Side-chain substitutions in a nanobody directed at L-rhamnose mutarotase

The target is L-rhamnose mutarotase from Blautia, with the sequence: MKRFGEVIKVKPEKFEEYKKLHNEIWPSIVQKQKEANMQNFTIFYRDGYLFKYFEYVGDNYEEDMKKLAADEENKRWLTFTDPCQEPVETAGEQEWWAPMENIFHIL

The starting nanobody, numbered sequentially along its chain, is: QVQLQESGGGLVQAGGSLRLSCTASGRTSKILVMGWFRQAPGKDREFVAAIRLIYNVTDNAGSVKGRFTISRDNAKNTVYLQMNSLKPEDTAVYYCAAKLRPVGLLEEDFDYWGQGTQVTVSS

Modelled complex:
Amino acid sequence: MKRFGEVIKVKPEKFEEYKKLHNEIWPSIVQKQKEANMQNFTIFYRDGYLFKYFEYVGDNYEEDMKKLAADEENKRWLTFTDPCQEPVETAGEQEWWAPMENIFHIL
Amino acid sequence: QVQLQESGGGLVQAGGSLRLSCTASGRTSKILVMGWFRQAPGKDREFVAAIRLIYNVTDNAGSVKGRFTISRDNAKNTVYLQMNSLKPEDTAVYYCAAKLRPVGLLEEDFDYWGQGTQVTVSS
């Protein structure tokens, strides 16, 4: 099991829309994330930032993320969520959500 | 500020092949998708192919699927369009495009555009 934390900004005028999208999440998107071996997918909000946490329980992370990224239903879902977001200023090359360092965990 | 420069266009006989290149320069670190559009005379610009730079996920228009392949080099600033089995209807100006958002393949989703390179396929 691997634990991931990622951060992105949400546009202030789009935050209510962003929350509504997730309150009404498409069942197909829930299934696609499960098929990608993701669990406990959680998004927190504070001060204009969205903080994503999820756990990966599969055997090949890159392969699963590539399949999810190529999935047509997932791409369609992201056409609604991506316009609500903008990367943090410190995001690296090719990063939309920026990875956060995992500095502490207790079982 | 991103600048895109296409190369590799030209005249080719039907059934032939061409490889287009597009090099990005300037502030390229935020580019997430690069792709190709084309515009035949008197027609709207249409999507051809795109590659998402993370994971190298590719998308192709149905009309070129199986004939055209988009790829990129290890430097991340250059993408290629390998065009095989060319047909006269592939004649167009080919434009490189880049975008800062991960999804969406409509013309309006792309933020930066090259000047275009002419591809002419003779029968």
């Amino acid at each position: 099991m691997k634990r991931f934390g990622e951060v992105i900004k949400v546009k202030p005028e789009k935050f209510e829309e962003y929350k509504k999208l997730h309150n009404e999440i498409w069942p197909s998107i829930v299934q696609k994330q499960k098929e990608a071996n993701m669990q406990n997918f959680t998004i927190f909000y504070r001060d204009g930032y969205l903080f994503k946490y999820f756990e990966y329980v599969g055997d090949n992370y890159e392969e699963d993320m590539k399949k999810l990224a190529a999935d047509e239903e997932n791409k369609r879902w992201l056409t609604f969520t991506d316009p609500c977001q903008e990367p943090v200023e410190t995001a690296g090359e090719q990063e939309w959500w920026a990875p956060m360092e995992n500095i502490f965990h207790i079982l | 500020q991103v600048q895109l420069q296409e190369s590799g266009g030209g005249l080719v006989q039907a059934g032939g092949s061409l490889r287009l290149s597009c090099t990005a320069s300037g502030r390229t670190s935020k580019i997430l998708v690069m792709g190709w559009f084309r515009q035949a005379p008197g027609k709207d610009r249409e999507f051809v192919a795109a590659i998402r730079l993370i994971y190298n996920v590719t998308d192709n228009a149905g009309s070129v699927k199986g004939r055209f392949t988009i790829s990129r080099d290890n430097a991340k600033n250059t993408v290629y369009l390998q065009m095989n089995s060319l047909k006269p209807e592939d004649t167009a100006v080919y434009y490189c495009a880049a975008k800062l958002r991960p999804v969406g393949l409509l013309e309006e989703d792309f933020d930066y555009w090259g000047q275009g390179t002419q591809v002419t396929v003779s029968s």

Every structure and every effect on binding described here is predicted by computation, not measured.

The first mutant combines Ile31Leu and Leu32Trp in CDR1. The template, meaning the best design so far, is the starting nanobody, which has no reliable placement on the target and thus no assignable contacts. On this prediction, the pair would make binding weaker. The mutant is no more clearly placed, so contacts cannot explain the loss.

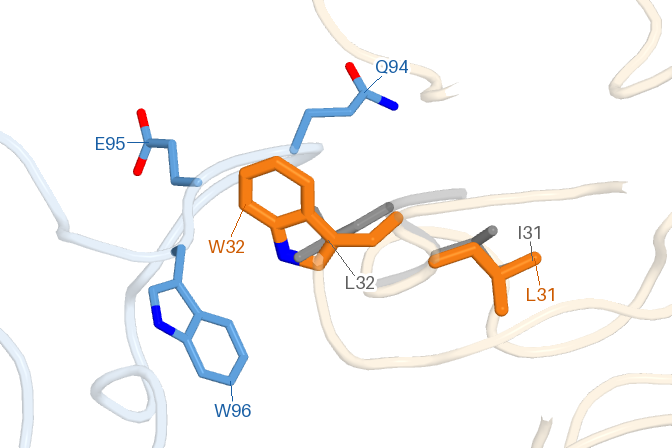
Leu32Trp and Ile31Leu with target Gln94, Glu95 and Trp96; close-ups show old side chains in gray, new ones in orange and target residues in blue. Here and below, any dashes link polar atoms that lie close in one sampled model; the text goes by what most predictions agree on, which may be fewer bonds.

Leu32His in CDR1 is paired with Tyr55Leu in CDR2, again replacing residues without known partners. Against the target, this form is predicted to perform worse than the template. Its position remains uncertain, and neither substitution can be singled out.

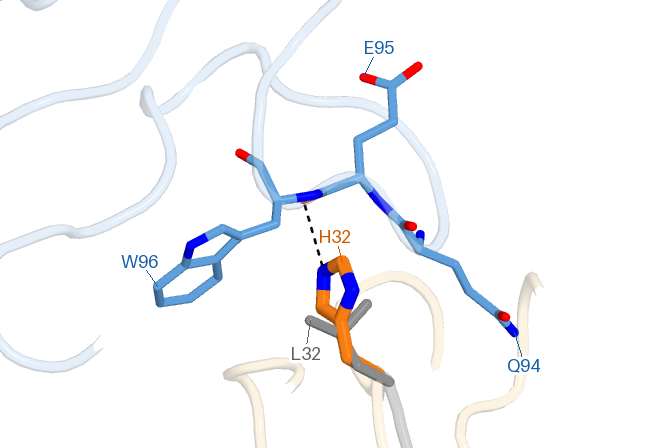
Leu32His with target Gln94, Glu95 and Trp96.

Ser29Arg and Tyr55Trp enlarge two residues of the same unplaced template. Together they appear inconsequential for predicted binding, and the template stays. A defined complex does emerge: Arg29 lies against target Glu93 and hydrogen-bonds to the backbone of target Ala91, while its own backbone bonds to that of target Gln94. Trp55 covers target Tyr61, Glu62, Met65 and Lys66, a helical patch that plausibly accommodates an aromatic ring.

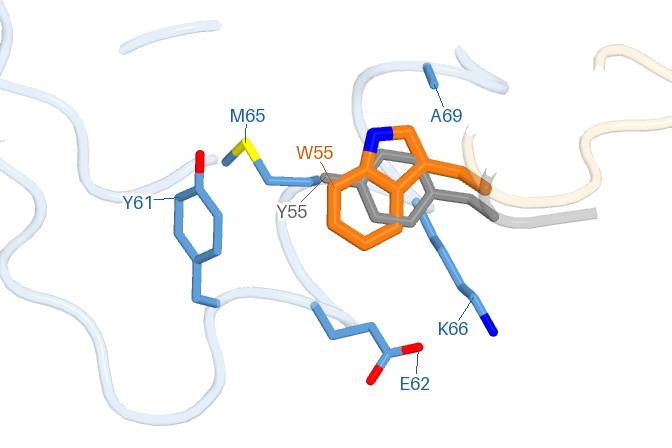
Tyr55Trp with target Tyr61, Glu62, Met65, Lys66 and Ala69.

Tyr55Arg is combined with Gly104Ile in CDR3, neither original residue having established contacts. The pair is expected to weaken binding. The model settles on no clear arrangement, leaving the cause open.

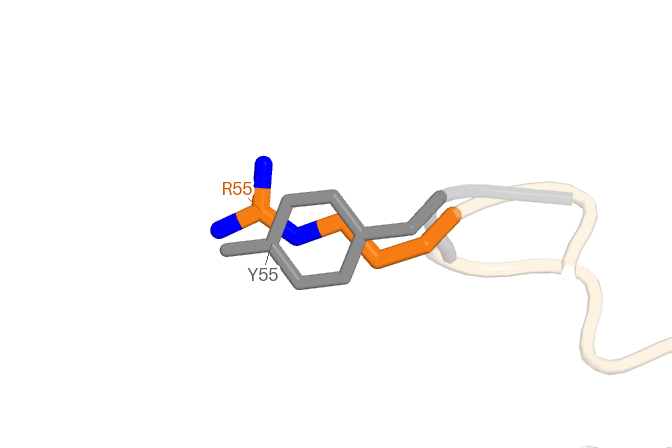
Tyr55Arg, with the old binder laid onto the new pose and no target residue near enough to draw.

Leu53Phe in CDR2 and Arg101Gln in CDR3 also replace residues whose partners are unknown. Predicted affinity stands above that of the template, and this mutant takes its place. The nanobody now has a defined position, with Phe53 against target Gln94 and Gln101 against target Trp96. The flat phenyl ring may suit the glutamine side chain, although the two substitutions cannot be credited separately.

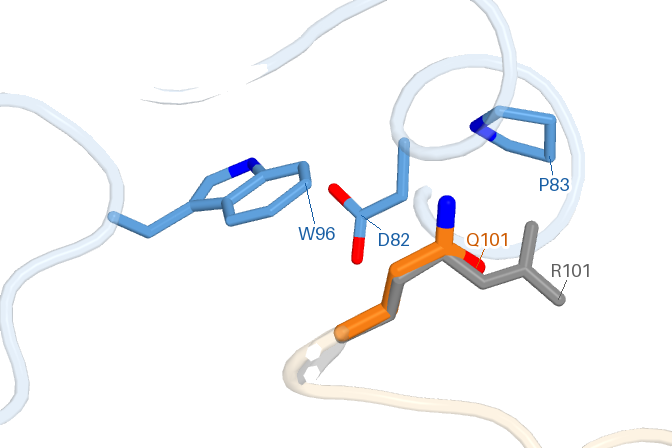
Arg101Gln with target Asp82, Pro83 and Trp96.

Gln101Arg restores the original residue where glutamine touches target Trp96, and Val103Met replaces a valine resting on target Leu78, Thr79 and Asp82. With these on the binder, predicted binding is up by a large margin, and both enter the template. Arg101 keeps the tryptophan contact, hydrogen-bonds to the backbone of target Asp82 and Gln85, and forms a salt bridge with target Glu86, despite the nearby positive charge of target Lys11. Met103 retains the valine's partners and also reaches target Lys75. Greater reach at both positions probably helps, and the return of arginine suggests that the earlier gain owed more to Phe53.

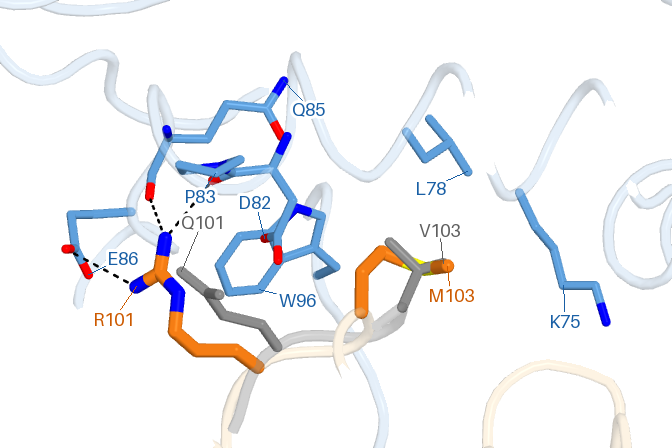
Gln101Arg and Val103Met with target Lys75, Leu78, Asp82, Pro83, Gln85, Glu86 and Trp96.

Lys30Ile replaces a lysine bonded to the backbone of target Ala91, and Arg101Asn shortens the residue spanning target Asp82, Gln85, Glu86 and Trp96. On this prediction, they would make binding much weaker. Ile30 makes no lasting contact, and Asn101 keeps only the Asp82 backbone bond and the Trp96 contact. Binder Arg52 also leaves target Lys75, while binder Ser29 gains a backbone bond to target Gln94. Losing the polar links of two long, basic side chains is the likely cost.

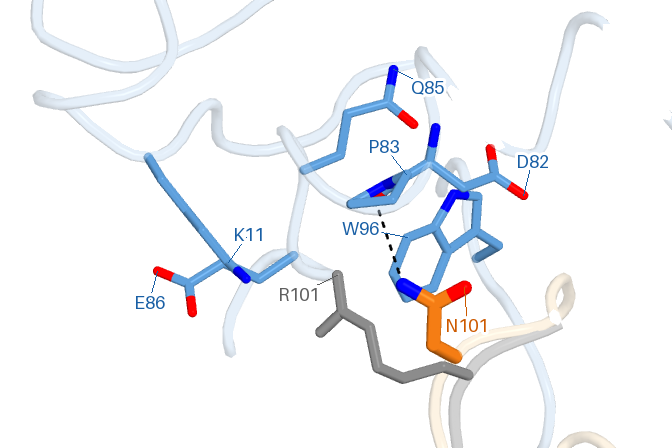
Arg101Asn with target Lys11, Asp82, Pro83, Gln85, Glu86 and Trp96.

Leu32Ile alters a residue lying on target Gln94 and Trp96, and Tyr55Phe removes the hydroxyl from a ring on target Glu62, Met65 and Lys66. Against the target, this form is predicted to perform far worse than the template. The complex is no longer reliably defined. Branching nearer the backbone at position 32, or a less polar ring at 55, could be responsible.

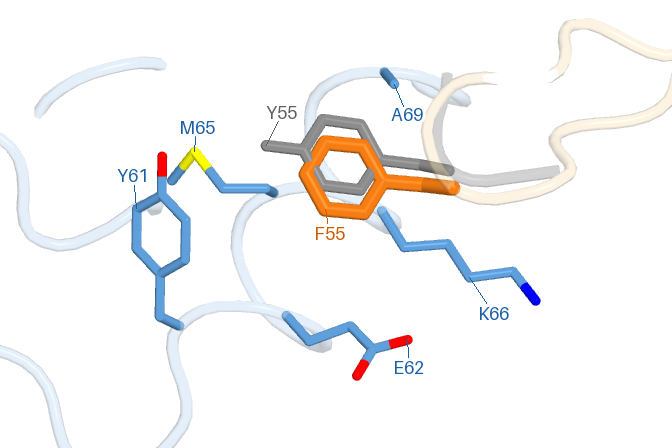
Tyr55Phe with target Tyr61, Glu62, Met65, Lys66 and Ala69.

Arg52Trp accompanies Tyr55Phe in another mutant. Binder Arg52 hydrogen-bonds to the backbone of target Ala69 and lies against the similarly charged target Lys75, while Tyr55 occupies its helical patch. The pair appears strongly detrimental to predicted binding, and the nanobody loses its defined placement. A rigid indole may fit poorly where arginine can bend, but the change at 55 could equally be the cause.

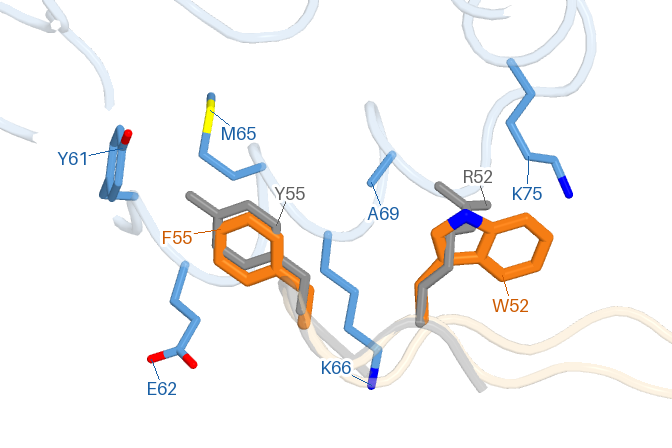
Tyr55Phe and Arg52Trp with target Tyr61, Glu62, Met65, Lys66, Ala69 and Lys75.

Asn56Ile and Val57Ala alter neighbours in CDR2, where the asparagine grazes target Lys66 and the valine sits on target Ala69 and Ala70. They are expected to weaken binding greatly. Ile56 finds no stable partner and Ala57 only brushes target Ala69, although binder Ser29 gains a backbone bond to target Gln94. Alanine is probably too small to cover the two target alanines, and isoleucine may leave nonpolar surface exposed.

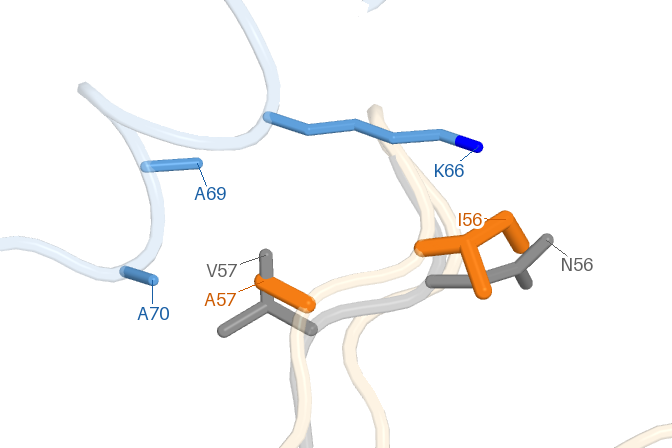
Val57Ala and Asn56Ile with target Lys66, Ala69 and Ala70.

Ser29Met replaces a serine in slight contact with target Glu93 and Gln94, and is joined by Tyr55Phe at the patch of target Glu62, Met65 and Lys66. Predicted affinity stands below that of the template. Met29 rests on target Glu93 and Phe55 keeps all the tyrosine's partners, so the contacts offer no clear explanation.

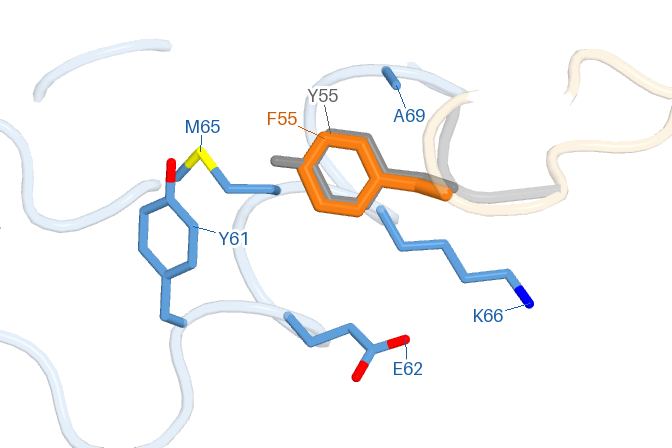
Tyr55Phe with target Tyr61, Glu62, Met65, Lys66 and Ala69.

Tyr55Arg changes the same ring, while Pro102Arg replaces a CDR3 proline lying against target Trp96. With these on the binder, predicted binding is sharply down. No dependable complex remains. Arginine at 55 might be repelled by target Lys66, and removing the proline might loosen CDR3.

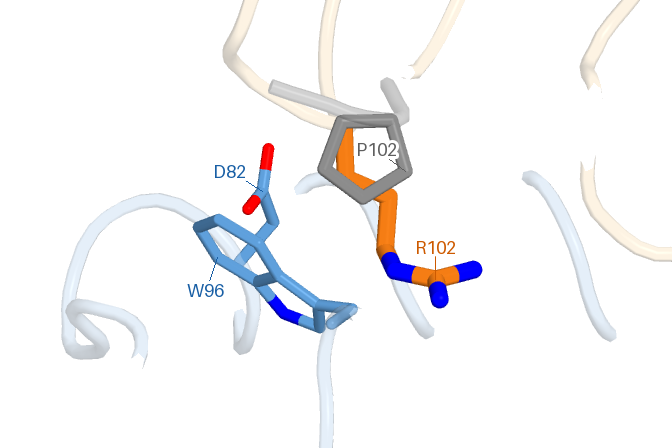
Pro102Arg with target Asp82 and Trp96, the mutant laid onto the earlier design's pose.

Leu32Met and Asn56Tyr replace, respectively, the leucine on target Gln94 and Trp96 and the asparagine at the edge of target Lys66. On this prediction, they would make binding much weaker. Met32 adds target Glu95 to the leucine's partners, and Tyr56 just reaches target Gln94. Binder Met103 gains a backbone hydrogen bond with target Asp82, but binder Arg101 loses its salt bridge to target Glu86, which may outweigh the additions.

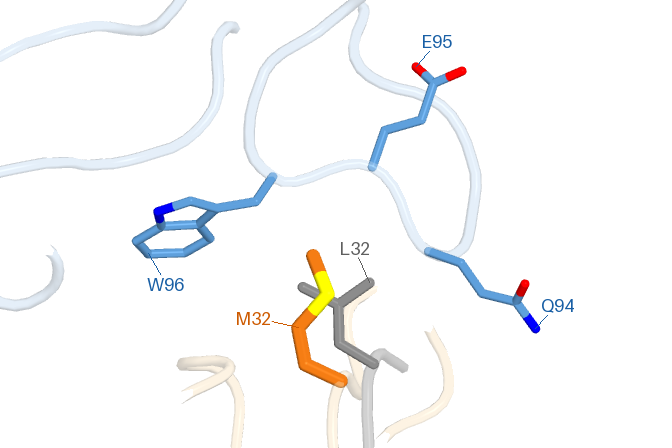
Leu32Met with target Gln94, Glu95 and Trp96.

Val57Ala trims the side chain on target Ala69 and Ala70, and Arg101Glu reverses the charge paired with target Glu86. Against the target, this form is predicted to perform far worse than the template. Ala57 again keeps only a marginal contact with target Ala69, Glu101 holds no partner, and binder Met103 parts from target Asp82. Repulsion by the target's Asp82 and Glu86 probably compounds the poorer packing at 57.

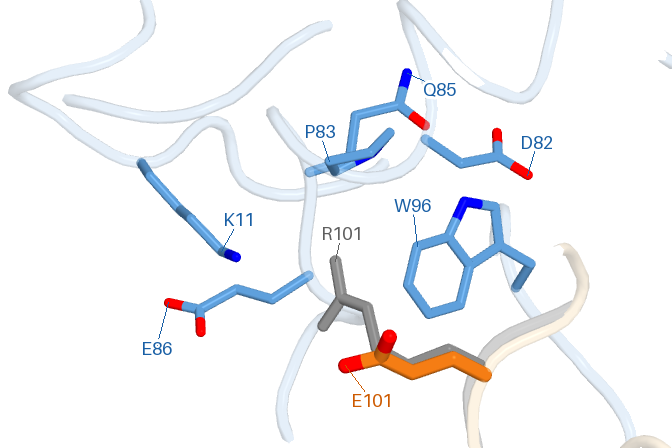
Arg101Glu with target Lys11, Asp82, Pro83, Gln85, Glu86 and Trp96.

Asn56Asp and Val57Pro revisit the residues that skim target Lys66 and cover target Ala69 and Ala70. The pair appears beneficial to predicted binding, and both substitutions enter the template. Asp56 has no persistent partner, Pro57 preserves the contacts with both alanines, and binder Thr58 gains a backbone hydrogen bond to target Lys75. Proline may stiffen the loop in a suitable shape, while aspartate may benefit from nearby target lysines at a distance.

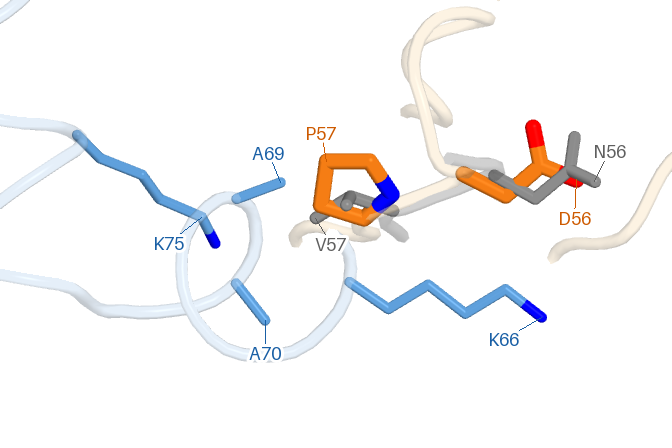
Val57Pro and Asn56Asp with target Lys66, Ala69, Ala70 and Lys75.

Tyr55Phe is tried on this template with Leu100Phe in CDR3. Here the tyrosine lies on target Met65 and Lys66, and the leucine lightly touches target Trp96. The pair is expected to weaken binding greatly, and the placement becomes uncertain. Phe100 may crowd the loop; Phe55 has accompanied a predicted loss in every pairing, which suggests a role for the hydroxyl without isolating it.

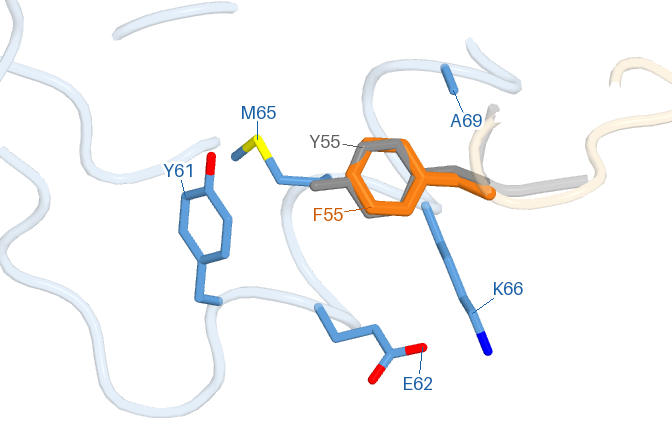
Tyr55Phe with target Tyr61, Glu62, Met65, Lys66 and Ala69, the mutant laid onto the earlier design's pose.

Pro57Val returns valine to the site on target Ala69 and Ala70, and Pro102Tyr replaces the proline touching target Asp82 and Trp96. Predicted affinity stands far below that of the template. Val57 keeps both alanines, but Tyr102 retains only the tryptophan. Binder Met103 loses target Thr79, while binder Ile54 gains target Glu95. Since valine at 57 served in earlier templates, disruption of CDR3 is the likelier main cause.

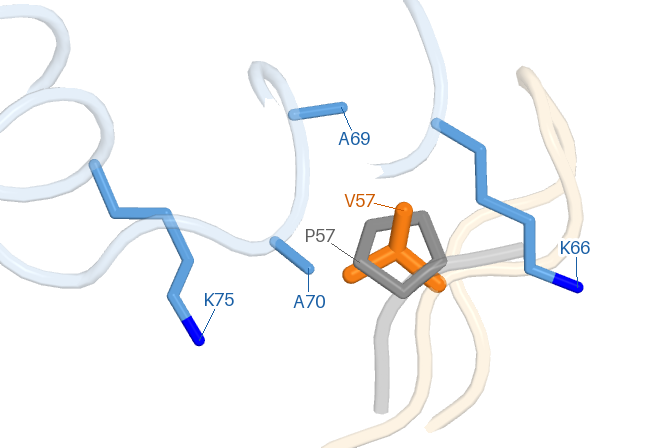
Pro57Val with target Lys66, Ala69, Ala70 and Lys75.

The best design overall carries Leu53Phe, Asn56Asp, Val57Pro and Val103Met. It has a confidently modelled interface and is predicted to bind far better than the starting nanobody.

Its sequence is: QVQLQESGGGLVQAGGSLRLSCTASGRTSKILVMGWFRQAPGKDREFVAAIRFIYDPTDNAGSVKGRFTISRDNAKNTVYLQMNSLKPEDTAVYYCAAKLRPMGLLEEDFDYWGQGTQVTVSS

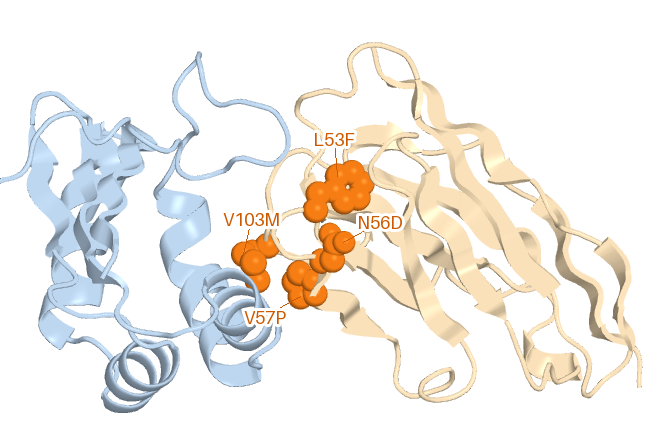
The whole final complex, with the target in pale blue, the binder in pale orange and side chains that differ from the start as orange spheres.

For this target, the predictions favor a CDR3 with a long, positive side chain at 101, where arginine links target Asp82, Gln85, Glu86 and Trp96 and, in the final model, forms salt bridges with both acids. They favor proline at 102 and a flexible, nonpolar methionine at 103, lying along target Lys75, Leu78, Thr79 and Asp82. The target's loop around Gln94 and Trp96 is met by the nonpolar binder residues Leu32, Phe53 and Ile54, with hydrogen bonds from binder Lys30 to target Ala91 and from framework Arg72 to target Gln94. On the helical surface, the models prefer tyrosine at 55 against target Met65 and Lys66, and aspartate at 56 followed by a compact proline over target Ala69 and Ala70. Binder Thr58 and Asp59 engage target Lys75.

The predictions disfavor a short or acidic residue at 101, a bulky replacement for Pro102, alanine at 57, large nonpolar or aromatic residues at 56, and replacement of Leu32. Phenylalanine, leucine and arginine at 55 occur only in mutants predicted to bind less well. Because all substitutions were made in pairs, each of these preferences is an inference from combined effects.